The binder in this story covers a patch of a multi-ubiquitin domain-containing protein from Deinococcus. The patch runs from a strand, through a loop rich in alanine and threonine, along a helix and into the loop beyond. The binder is a nanobody of 119 residues, with three variable loops, CDR1 to CDR3, on a framework. Every complex here is a computed structure, and every verdict on binding is a prediction drawn from it, not a measurement.

The target: MTSNKEQHKPKPQPQHSVNIFINQKKHEVTAATMTPRQLLELAGEQPEQTKLSLKDQGQLHAYDNLDENVPLRNGMHFIATYIGSTPVS

The starting nanobody: QVQLVESGGGLVQAGGSLRLSCAASGSISGILLQGWYRQAPGKQRELVATILSDGSTNYADSVKGRFTISRDNAKNTVYLQMNSLKPEDTAVYYCRHLIVRGLPVDTYWGQGTQVTVSS

Predicted starting complex, target first:
């Protein structure tokens, strides 16, 4: 009885939630990856009217594909910028 | 596997109210976001309202002050209370859930419910 409980005790689970920021608002998420579409939805933005960029070391990386997988790391800062719904030619 | 079933749509006169419901079948854990989208004929689908796991909400500017999203976790149901309806609110309304079950976020859509607002 007691030996089986010791063999079944839970392993310590690493903290796999991360804190990311979208337009300076903090979001705590447990996903390992999200798409730019999902990140924009999380921020309450219209995905087709909004560009998502990652701010990294003073540089901006814009995501042109809303459905690409973005690996998430703690402390990432994203910028969501309104670009409109009307196609500009 | 989760299935989302919308209900509560229909025909209503301008100024009226409707409450949409989105019931999820099955057990839901790992909710990241629940919300409502709508699509009018010839237009892009647009986000209407979202509610996050922590209960915070967001609304499209066109519906702020008129629509309220809420949820009842005991019933696995999300609601959209739509007040002061206008003809421009006419659309198919879709329920959407984002759920973290593993590495990828699982996304779910309902089949949609028609809301028609007559002048």
């Amino acid at each position: 009885m007691t030996s089986n409980k010791e063999q079944h005790k839970p392993k310590p689970q690493p903290q796999h939630s991360v804190n990311i920021f979208i337009n300076q608002k903090k979001h705590e998420v447990t996903a390992a990856t999200m798409t730019p579409r999902q990140l924009l939805e999380l921020a309450g933005e219209q995905p087709e009217q909004t560009k998502l960029s990652l701010k990294d070391q003073g540089q901006l990386h814009a995501y042109d594909n809303l459905d690409e997988n973005v690996p998430l790391r703690n402390g990432m800062h994203f910028i969501a910028t309104y670009i409109g719904s009307t196609p500009v030619s | 596997q989760v299935q989302l079933v919308e209900s509560g749509g229909g025909l209503v006169q301008a100024g009226g109210s409707l409450r949409l419901s989105c019931a999820a079948s099955g057990s839901i854990s790992g909710i990241l976001l629940q919300g409502w989208y709508r699509q009018a004929p010839g237009k892009q689908r647009e986000l209407v309202a979202t509610i996050l796991s922590d209960g915070s909400t967001n609304y499209a500017d066109s519906v702020k002050g008129r629509f309220t999203i809420s949820r009842d976790n005991a019933k696995n149901t999300v609601y959209l209370q739509m007040n002061s309806l206008k003809p421009e609110d006419t659309a198919v309304y879709y329920c959407r859930h984002l759920i973290v079950r593993g590495l990828p976020v699982d996304t779910y859509w309902g089949q949609g419910t028609q809301v028609t607002v007559s002048s």

Residues are numbered sequentially along each chain, not by an antibody scheme. Every edit is to the nanobody, and each mutant is built on and compared with the reference, the best design so far. At first, that is the starting sequence.

## Mutant 1: CDR1 and CDR3

In L33→S/V100→L, the original leucine rests against the target's helix at E41, and the valine against its loop at T30 and A31. Should this pair be a priority to make? No, predicted binding falls sharply. No reliable bound arrangement emerges, so there are no new contacts to read. Serine may offer the helix too little nonpolar surface, though either edit could be responsible.

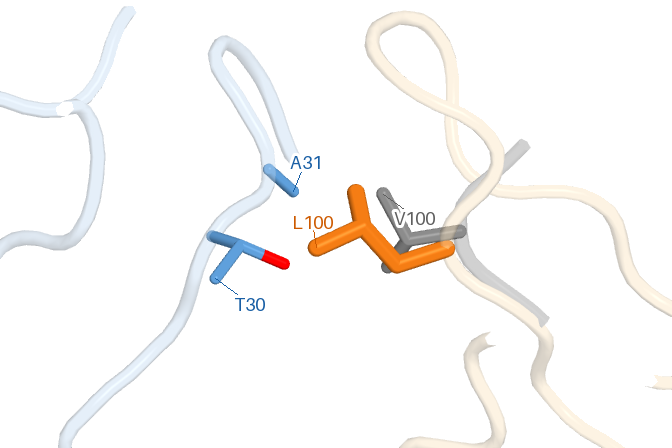
V100→L overlaid on the reference pose by target T30 and A31, with the old side chain gray, the new one orange and target residues blue. Throughout, dashed lines are the polar contacts of just the one model drawn; the text follows the consensus of the predictions, so the two can differ.

## Mutant 2: An aspartate in CDR1

L33→D/T107→L replaces the same leucine and a CDR3 threonine that grazes the target's Q38. Does it outperform the reference? No, it is predicted to do far worse, and its placement is uncertain. Aspartate would bring a negative charge close to the target's E41, a plausible source of repulsion.

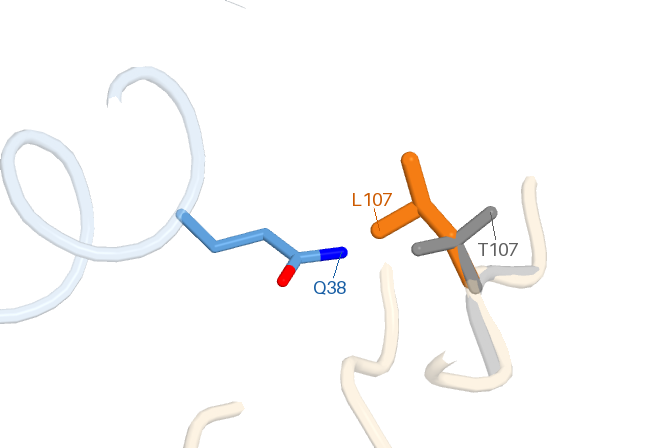
T107→L overlaid on the reference pose, beside target Q38.

## Mutant 3: Glutamate and asparagine

L33→E/L103→N changes the leucine by the target's E41 and a CDR3 leucine that brushes its A32 and T33. Would this mature affinity? No, predicted affinity erodes badly, with no dependable complex. The longer acid presumably faces the same repulsion as aspartate, while the asparagine's share is unknown.

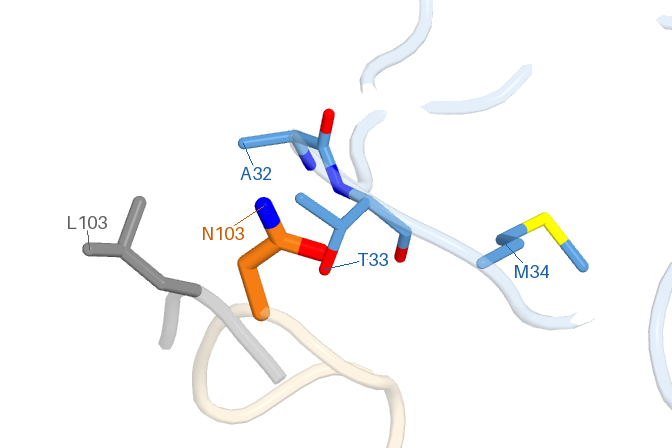
L103→N overlaid on the reference pose, near target A32, T33 and M34.

## Mutant 4: One larger, one smaller

L32→F/L98→A alters a CDR1 leucine lying against the target's M34 and L42, and a CDR3 leucine against its Q38. Is complex formation favoured? It is strongly disfavoured in the prediction, which finds no convincing pose. The ring may crowd a snug hydrophobic site, and alanine may leave a gap over the helix.

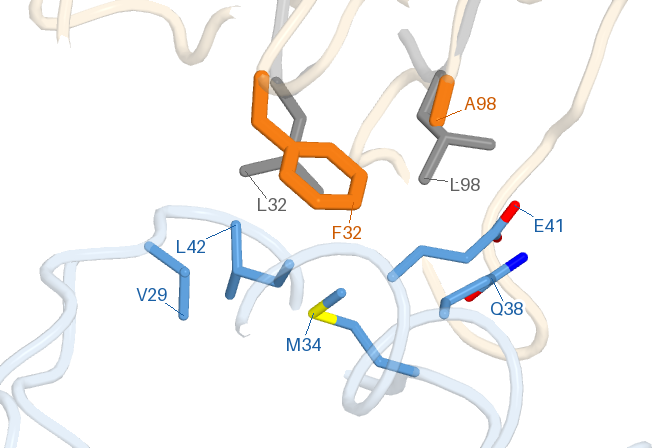
L32→F/L98→A overlaid on the reference pose, with target V29, M34, Q38, E41 and L42.

## Mutant 5: Valine and tyrosine

L33→V/S53→Y shortens the leucine by the target's E41 and enlarges a CDR2 serine that has no consistent partner. Does binding rise? Yes, it is predicted to, and this mutant becomes the reference.

V33 now meets the target's L42. Y53 lies against the target's L42 and E28 and hydrogen-bonds to the E28 backbone. Elsewhere, the nanobody's L47 and L98 gain contact with the target's G44 and E41, respectively. Valine keeps its position nonpolar while tyrosine reaches the strand, and either or both could explain the gain.

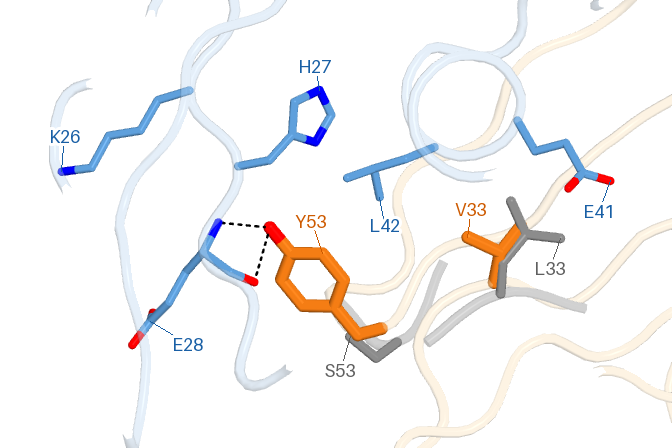
S53→Y and L33→V with target K26, H27, E28, E41 and L42.

## Mutant 6: Polar residues in CDR3

Next comes L103→T/V105→K. In the current reference, L103 leans on the target's A32 and shares a backbone hydrogen bond with it, while V105 sits against the target's Q38. Is this one worth prioritizing? No, predicted binding falls. T103 only skims the target's T33, K105 hardly reaches its Q38 and N69, and the nanobody's L98 loses target E41. The loop seems to trade close contacts for loose ones.

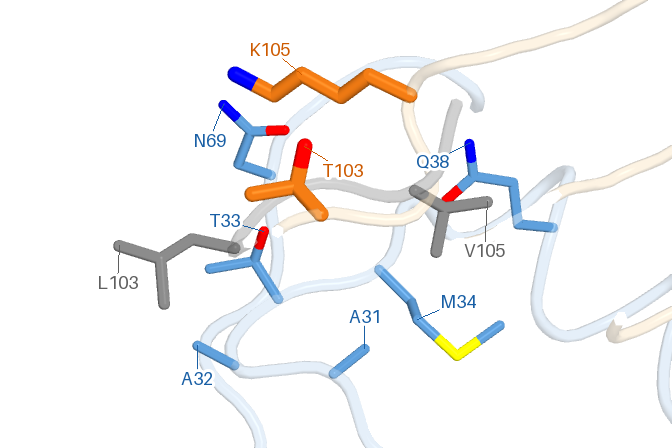
V105→K and L103→T with target A31, A32, T33, M34, Q38 and N69.

## Mutant 7: Histidine and leucine

N58→H/V105→L edits a CDR2 asparagine resting on the target's G44 and the valine at its Q38. Does it beat the reference? No, it falls far short in the prediction. Both contacts survive, and H58 adds the target's A43. However, the nanobody's L47 loses target G44, and the backbone bond to target A32 disappears. The larger side chains may nudge their neighbours out of place.

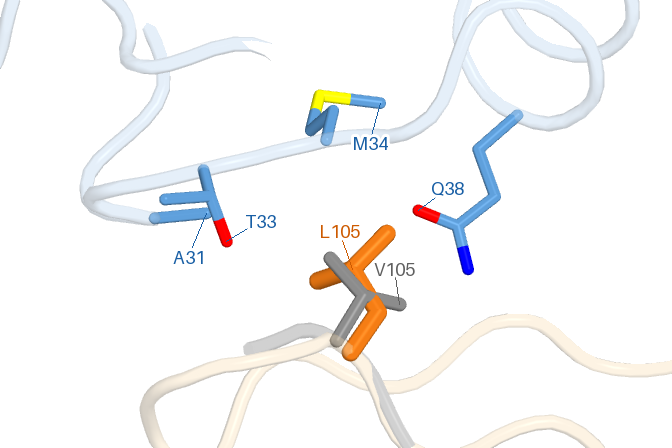
V105→L with target A31, T33, M34 and Q38.

## Mutant 8: A lysine in CDR1

V33→K/V105→L swaps the valines touching the target's L42 and Q38, respectively. Is this an affinity-maturing change? No, computed affinity drops steeply, and the nanobody finds no clear seat. Lysine might seem a good partner for the target's nearby E41, but a long, charged side chain probably fits poorly against L42.

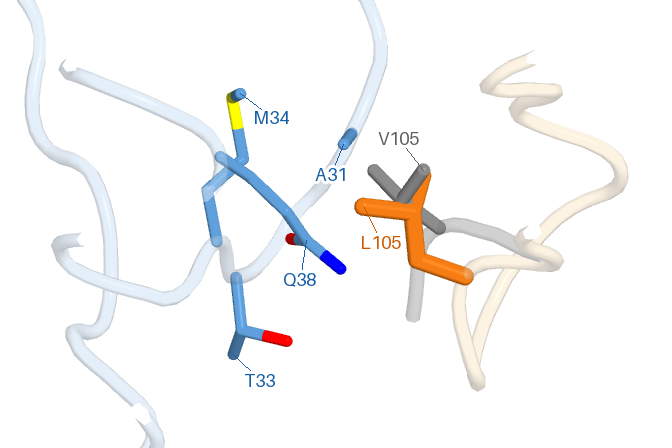
V105→L overlaid on the reference pose, with target A31, T33, M34 and Q38.

## Mutant 9: Two conservative swaps

R96→K/V105→L replaces the CDR3 arginine that lies against the target's E41 and forms a salt bridge with it, plus the valine at its Q38. Does this favour the complex? No, the model disfavours it heavily. K96 keeps the bridge and L105 adds the target's M34, but the backbone bond to target A32 is lost. As in mutant 7, leucine may displace the loop.

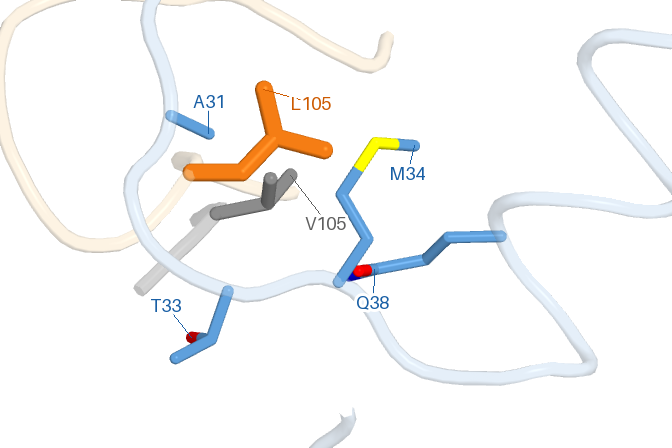
V105→L beside target A31, T33, M34 and Q38.

## Mutant 10: Serine and leucine

Y53→S/V100→L removes the tyrosine touching the target's E28 and L42, and lengthens the valine at its T30 and A31. Does binding go up? No, it is predicted to plunge. S53 has no lasting partner, L100 makes only glancing contact, and the backbone bond to target A32 goes too. Weakening the hold on both strand and loop probably accounts for the drop.

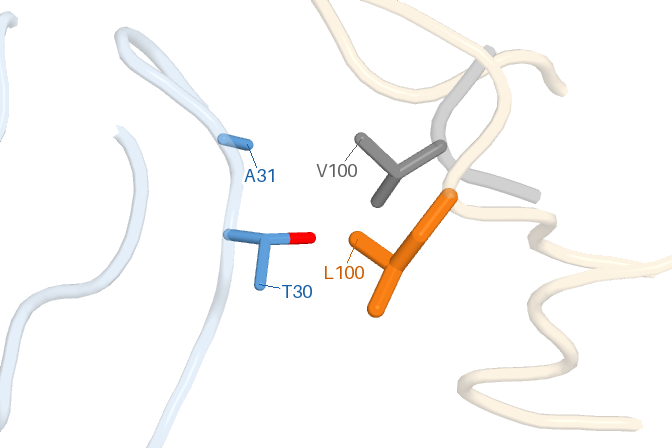
V100→L with target T30 and A31.

## Mutant 11: A ring in CDR2

S56→F/R96→K changes a serine that just reaches the target's K25, and the arginine paired with its E41. Should it move up the queue? No, expected binding is much weaker. F56 finds no regular contact. K96 retains the salt bridge but no longer nestles against E41, and the nanobody's L47 loses target G44. Both K96 mutants fare poorly with the bridge intact, hinting that arginine offers more than charge.

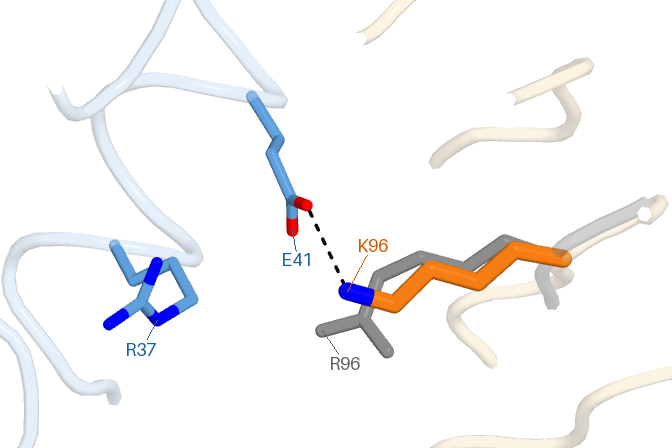
R96→K with target R37 and E41.

## Mutant 12: Reshaping CDR3

V100→L/L103→I alters the residues lying along the target's T30, A31 and A32. Does it outdo the reference? No, it is predicted to underperform. L100 again makes only light contact, I103 touches the target's A32 without the backbone bond, and the nanobody's V105 loses target Q38. Both replacements are hydrophobic, so shape is the likelier problem.

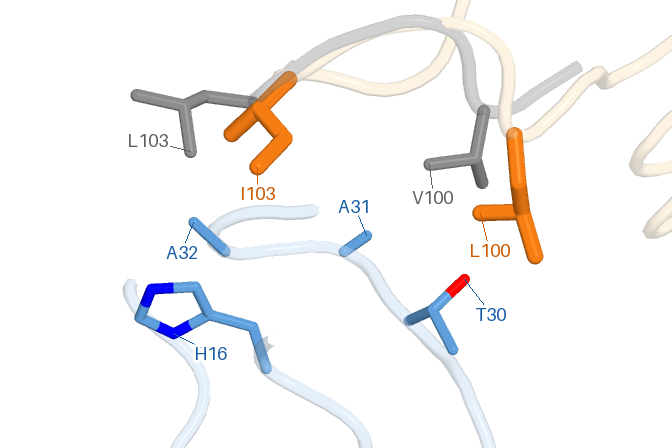
L103→I and V100→L with target H16, T30, A31 and A32.

## Mutant 13: Smaller side chains

V33→S/L98→A trims the valine at the target's L42 and the leucine spanning its Q38 and E41. Does affinity mature? No, the modelled loss is large. S33 merely grazes the target's E41, A98 has no stable contact, and the backbone bond to target A32 breaks. The helix apparently needs the nonpolar cover these side chains supply.

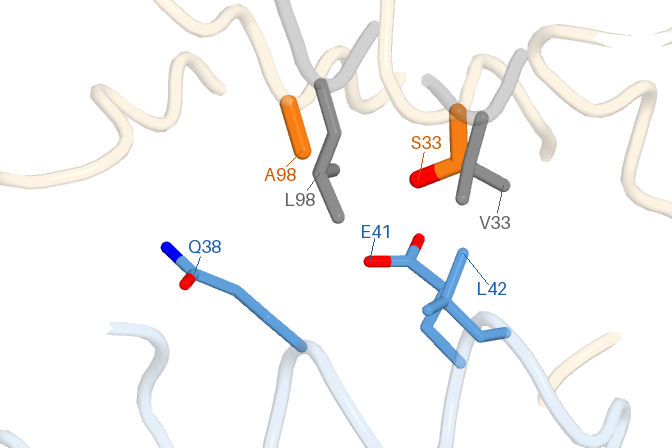
L98→A and V33→S with target Q38, E41 and L42.

## Mutant 14: Branched side chains

V105→I/T107→V edits two neighbours of the target's Q38, the first in firm contact and the second in light contact. Is the complex favoured? No, it is predicted to be strongly disfavoured. I105 shifts to the target's A31 and M34, V107 stays peripheral, and the backbone bond to target A32 is absent. Even slight extra bulk at 105 may move the loop.

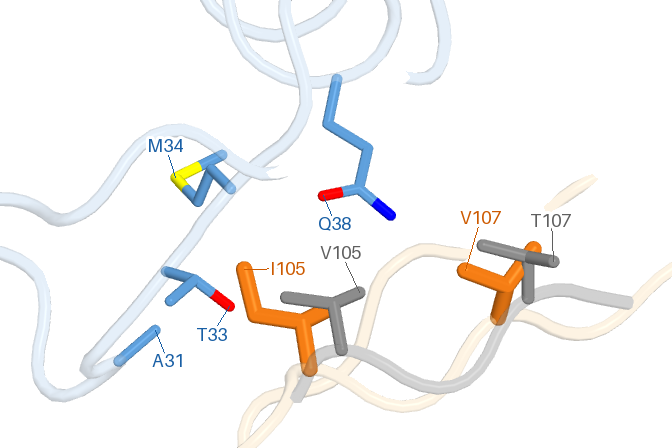
V105→I and T107→V with target A31, T33, M34 and Q38.

## Mutant 15: Longer side chains

N58→M/T107→Q extends the asparagine on the target's G44 and the threonine skimming its Q38. Does binding increase? No, the prediction has it falling. Each replacement keeps its predecessor's contact, yet the backbone bond to target A32 vanishes. The local contacts do not explain why.

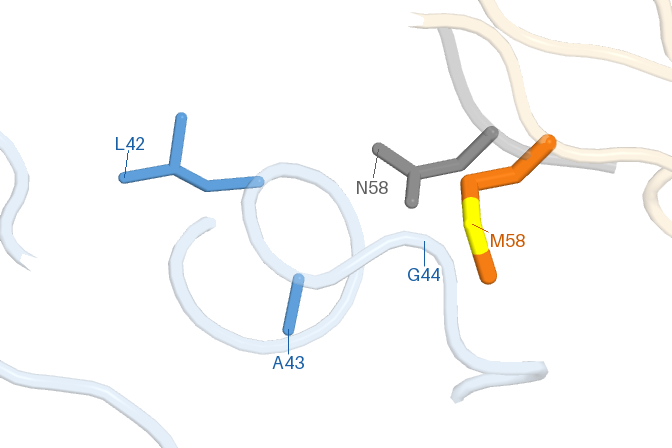
N58→M with target L42, A43 and G44.

## Mutant 16: Two phenylalanines

In L32→F/L98→F, the first leucine now touches the target's V29, M34 and L42, and the second its Q38 and E41. Is this a design to make first? No, predicted binding collapses, leaving no trustworthy pose. Two rigid rings may be too bulky for sites that leucine already fills.

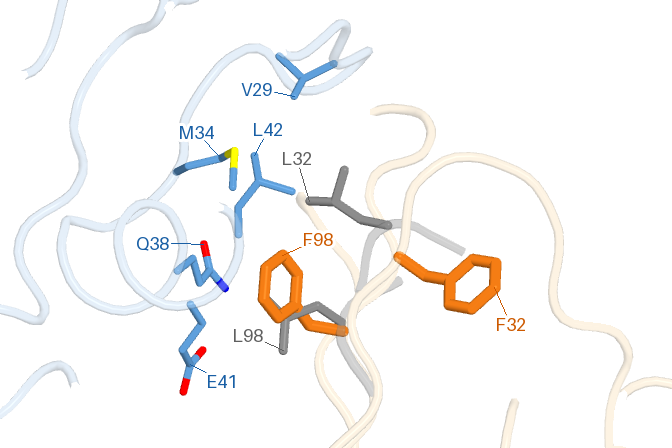
L98→F and L32→F with target V29, M34, Q38, E41 and L42.

## Mutant 17: Phenylalanine and isoleucine

L98→F/L103→I changes the leucine over the target's Q38 and E41 and the one bonded to its A32 backbone. Is it better than the reference? No, it is computed to be far worse, with its position unresolved. Mutant 12 carries I103 and still docks, so suspicion falls on the ring at 98.

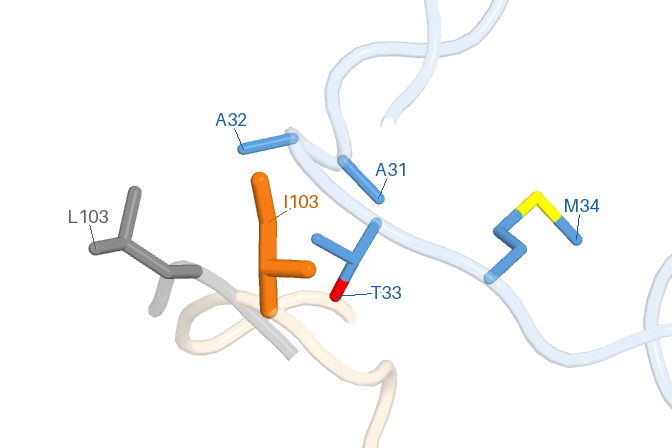
L103→I overlaid on the reference pose, with target A31, A32, T33 and M34.

## Mutant 18: Adjacent CDR3 residues

L103→S/P104→T replaces that leucine at the target's A32 and a proline that brushes its T33. Would this count as affinity maturation? Yes, predicted affinity improves, and this mutant becomes the reference.

S103 makes backbone hydrogen bonds with the target's A32 and T33, while T104 lightly touches its A31 and T33. The nanobody's T107 settles against target Q38, though its Y37 loses some contact with target E41. Removing proline's constraint, shrinking the leucine or both may let the backbones align more closely.

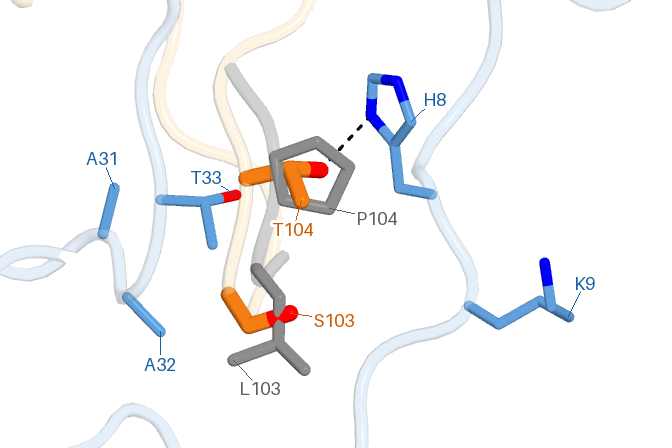
L103→S and P104→T, with the old binder overlaid on the new pose, beside target H8, K9, A31, A32 and T33.

## Mutant 19: CDR1 and CDR2

V33→S/N58→L changes the residues resting on the target's L42 and G44, respectively. Is complex formation helped or hindered? Hindered, according to the prediction. L58 keeps the target's G44, but S33 leaves L42 and only skims E41. The nanobody's L98 loses target E41 as its Y37 regains close contact there, and T107 swaps packing against target Q38 for a hydrogen bond. Losing the nonpolar contact at 33 is a likely contributor.

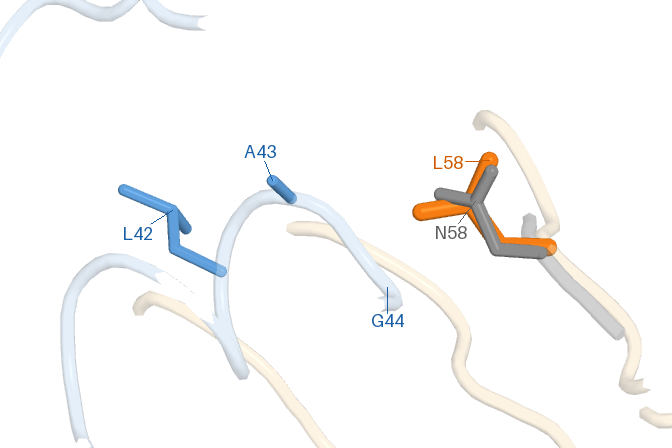
N58→L with target L42, A43 and G44.

## What this target wants

The best design is mutant 18, which carries L33→V/S53→Y/L103→S/P104→T and is predicted to bind far better than the start, with a confidently modelled interface.

Its sequence: QVQLVESGGGLVQAGGSLRLSCAASGSISGILVQGWYRQAPGKQRELVATILYDGSTNYADSVKGRFTISRDNAKNTVYLQMNSLKPEDTAVYYCRHLIVRGSTVDTYWGQGTQVTVSS

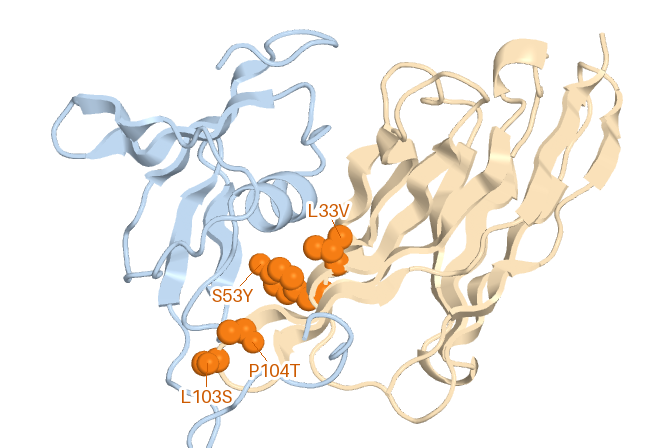
The whole final complex, with the target pale blue, the binder pale orange and side chains that differ from the start as orange spheres.

The predictions favor moderately sized nonpolar side chains over the target's helix and the adjoining M34. The nanobody's L32, V33 and L52 gather around target L42, while its L98 and V105 cover target Q38. Target E41 takes a salt bridge from the nanobody's R96 and a hydrogen bond from its Y37.

Around that core, the nanobody's Y53 hydrogen-bonds to the target's H27 and E28 backbone, and its S56 to target K25. Its L47 and N58 hold the target loop around G44. At the other loop, the models favor a compact V100 against target T30 and A31, with S103, next to T104, pairing its backbone with target A32 and T33.

Since edits always come in pairs, no single one is proven responsible. Still, the predictions argue against serine or charge at nanobody position 33, phenylalanine at 32 or 98, alanine at 98, lysine at 96, and anything larger at 58, 100 or 105. They favor a close fit on the helix, with CDR3 positioned to keep its backbone bonds to the target's loop.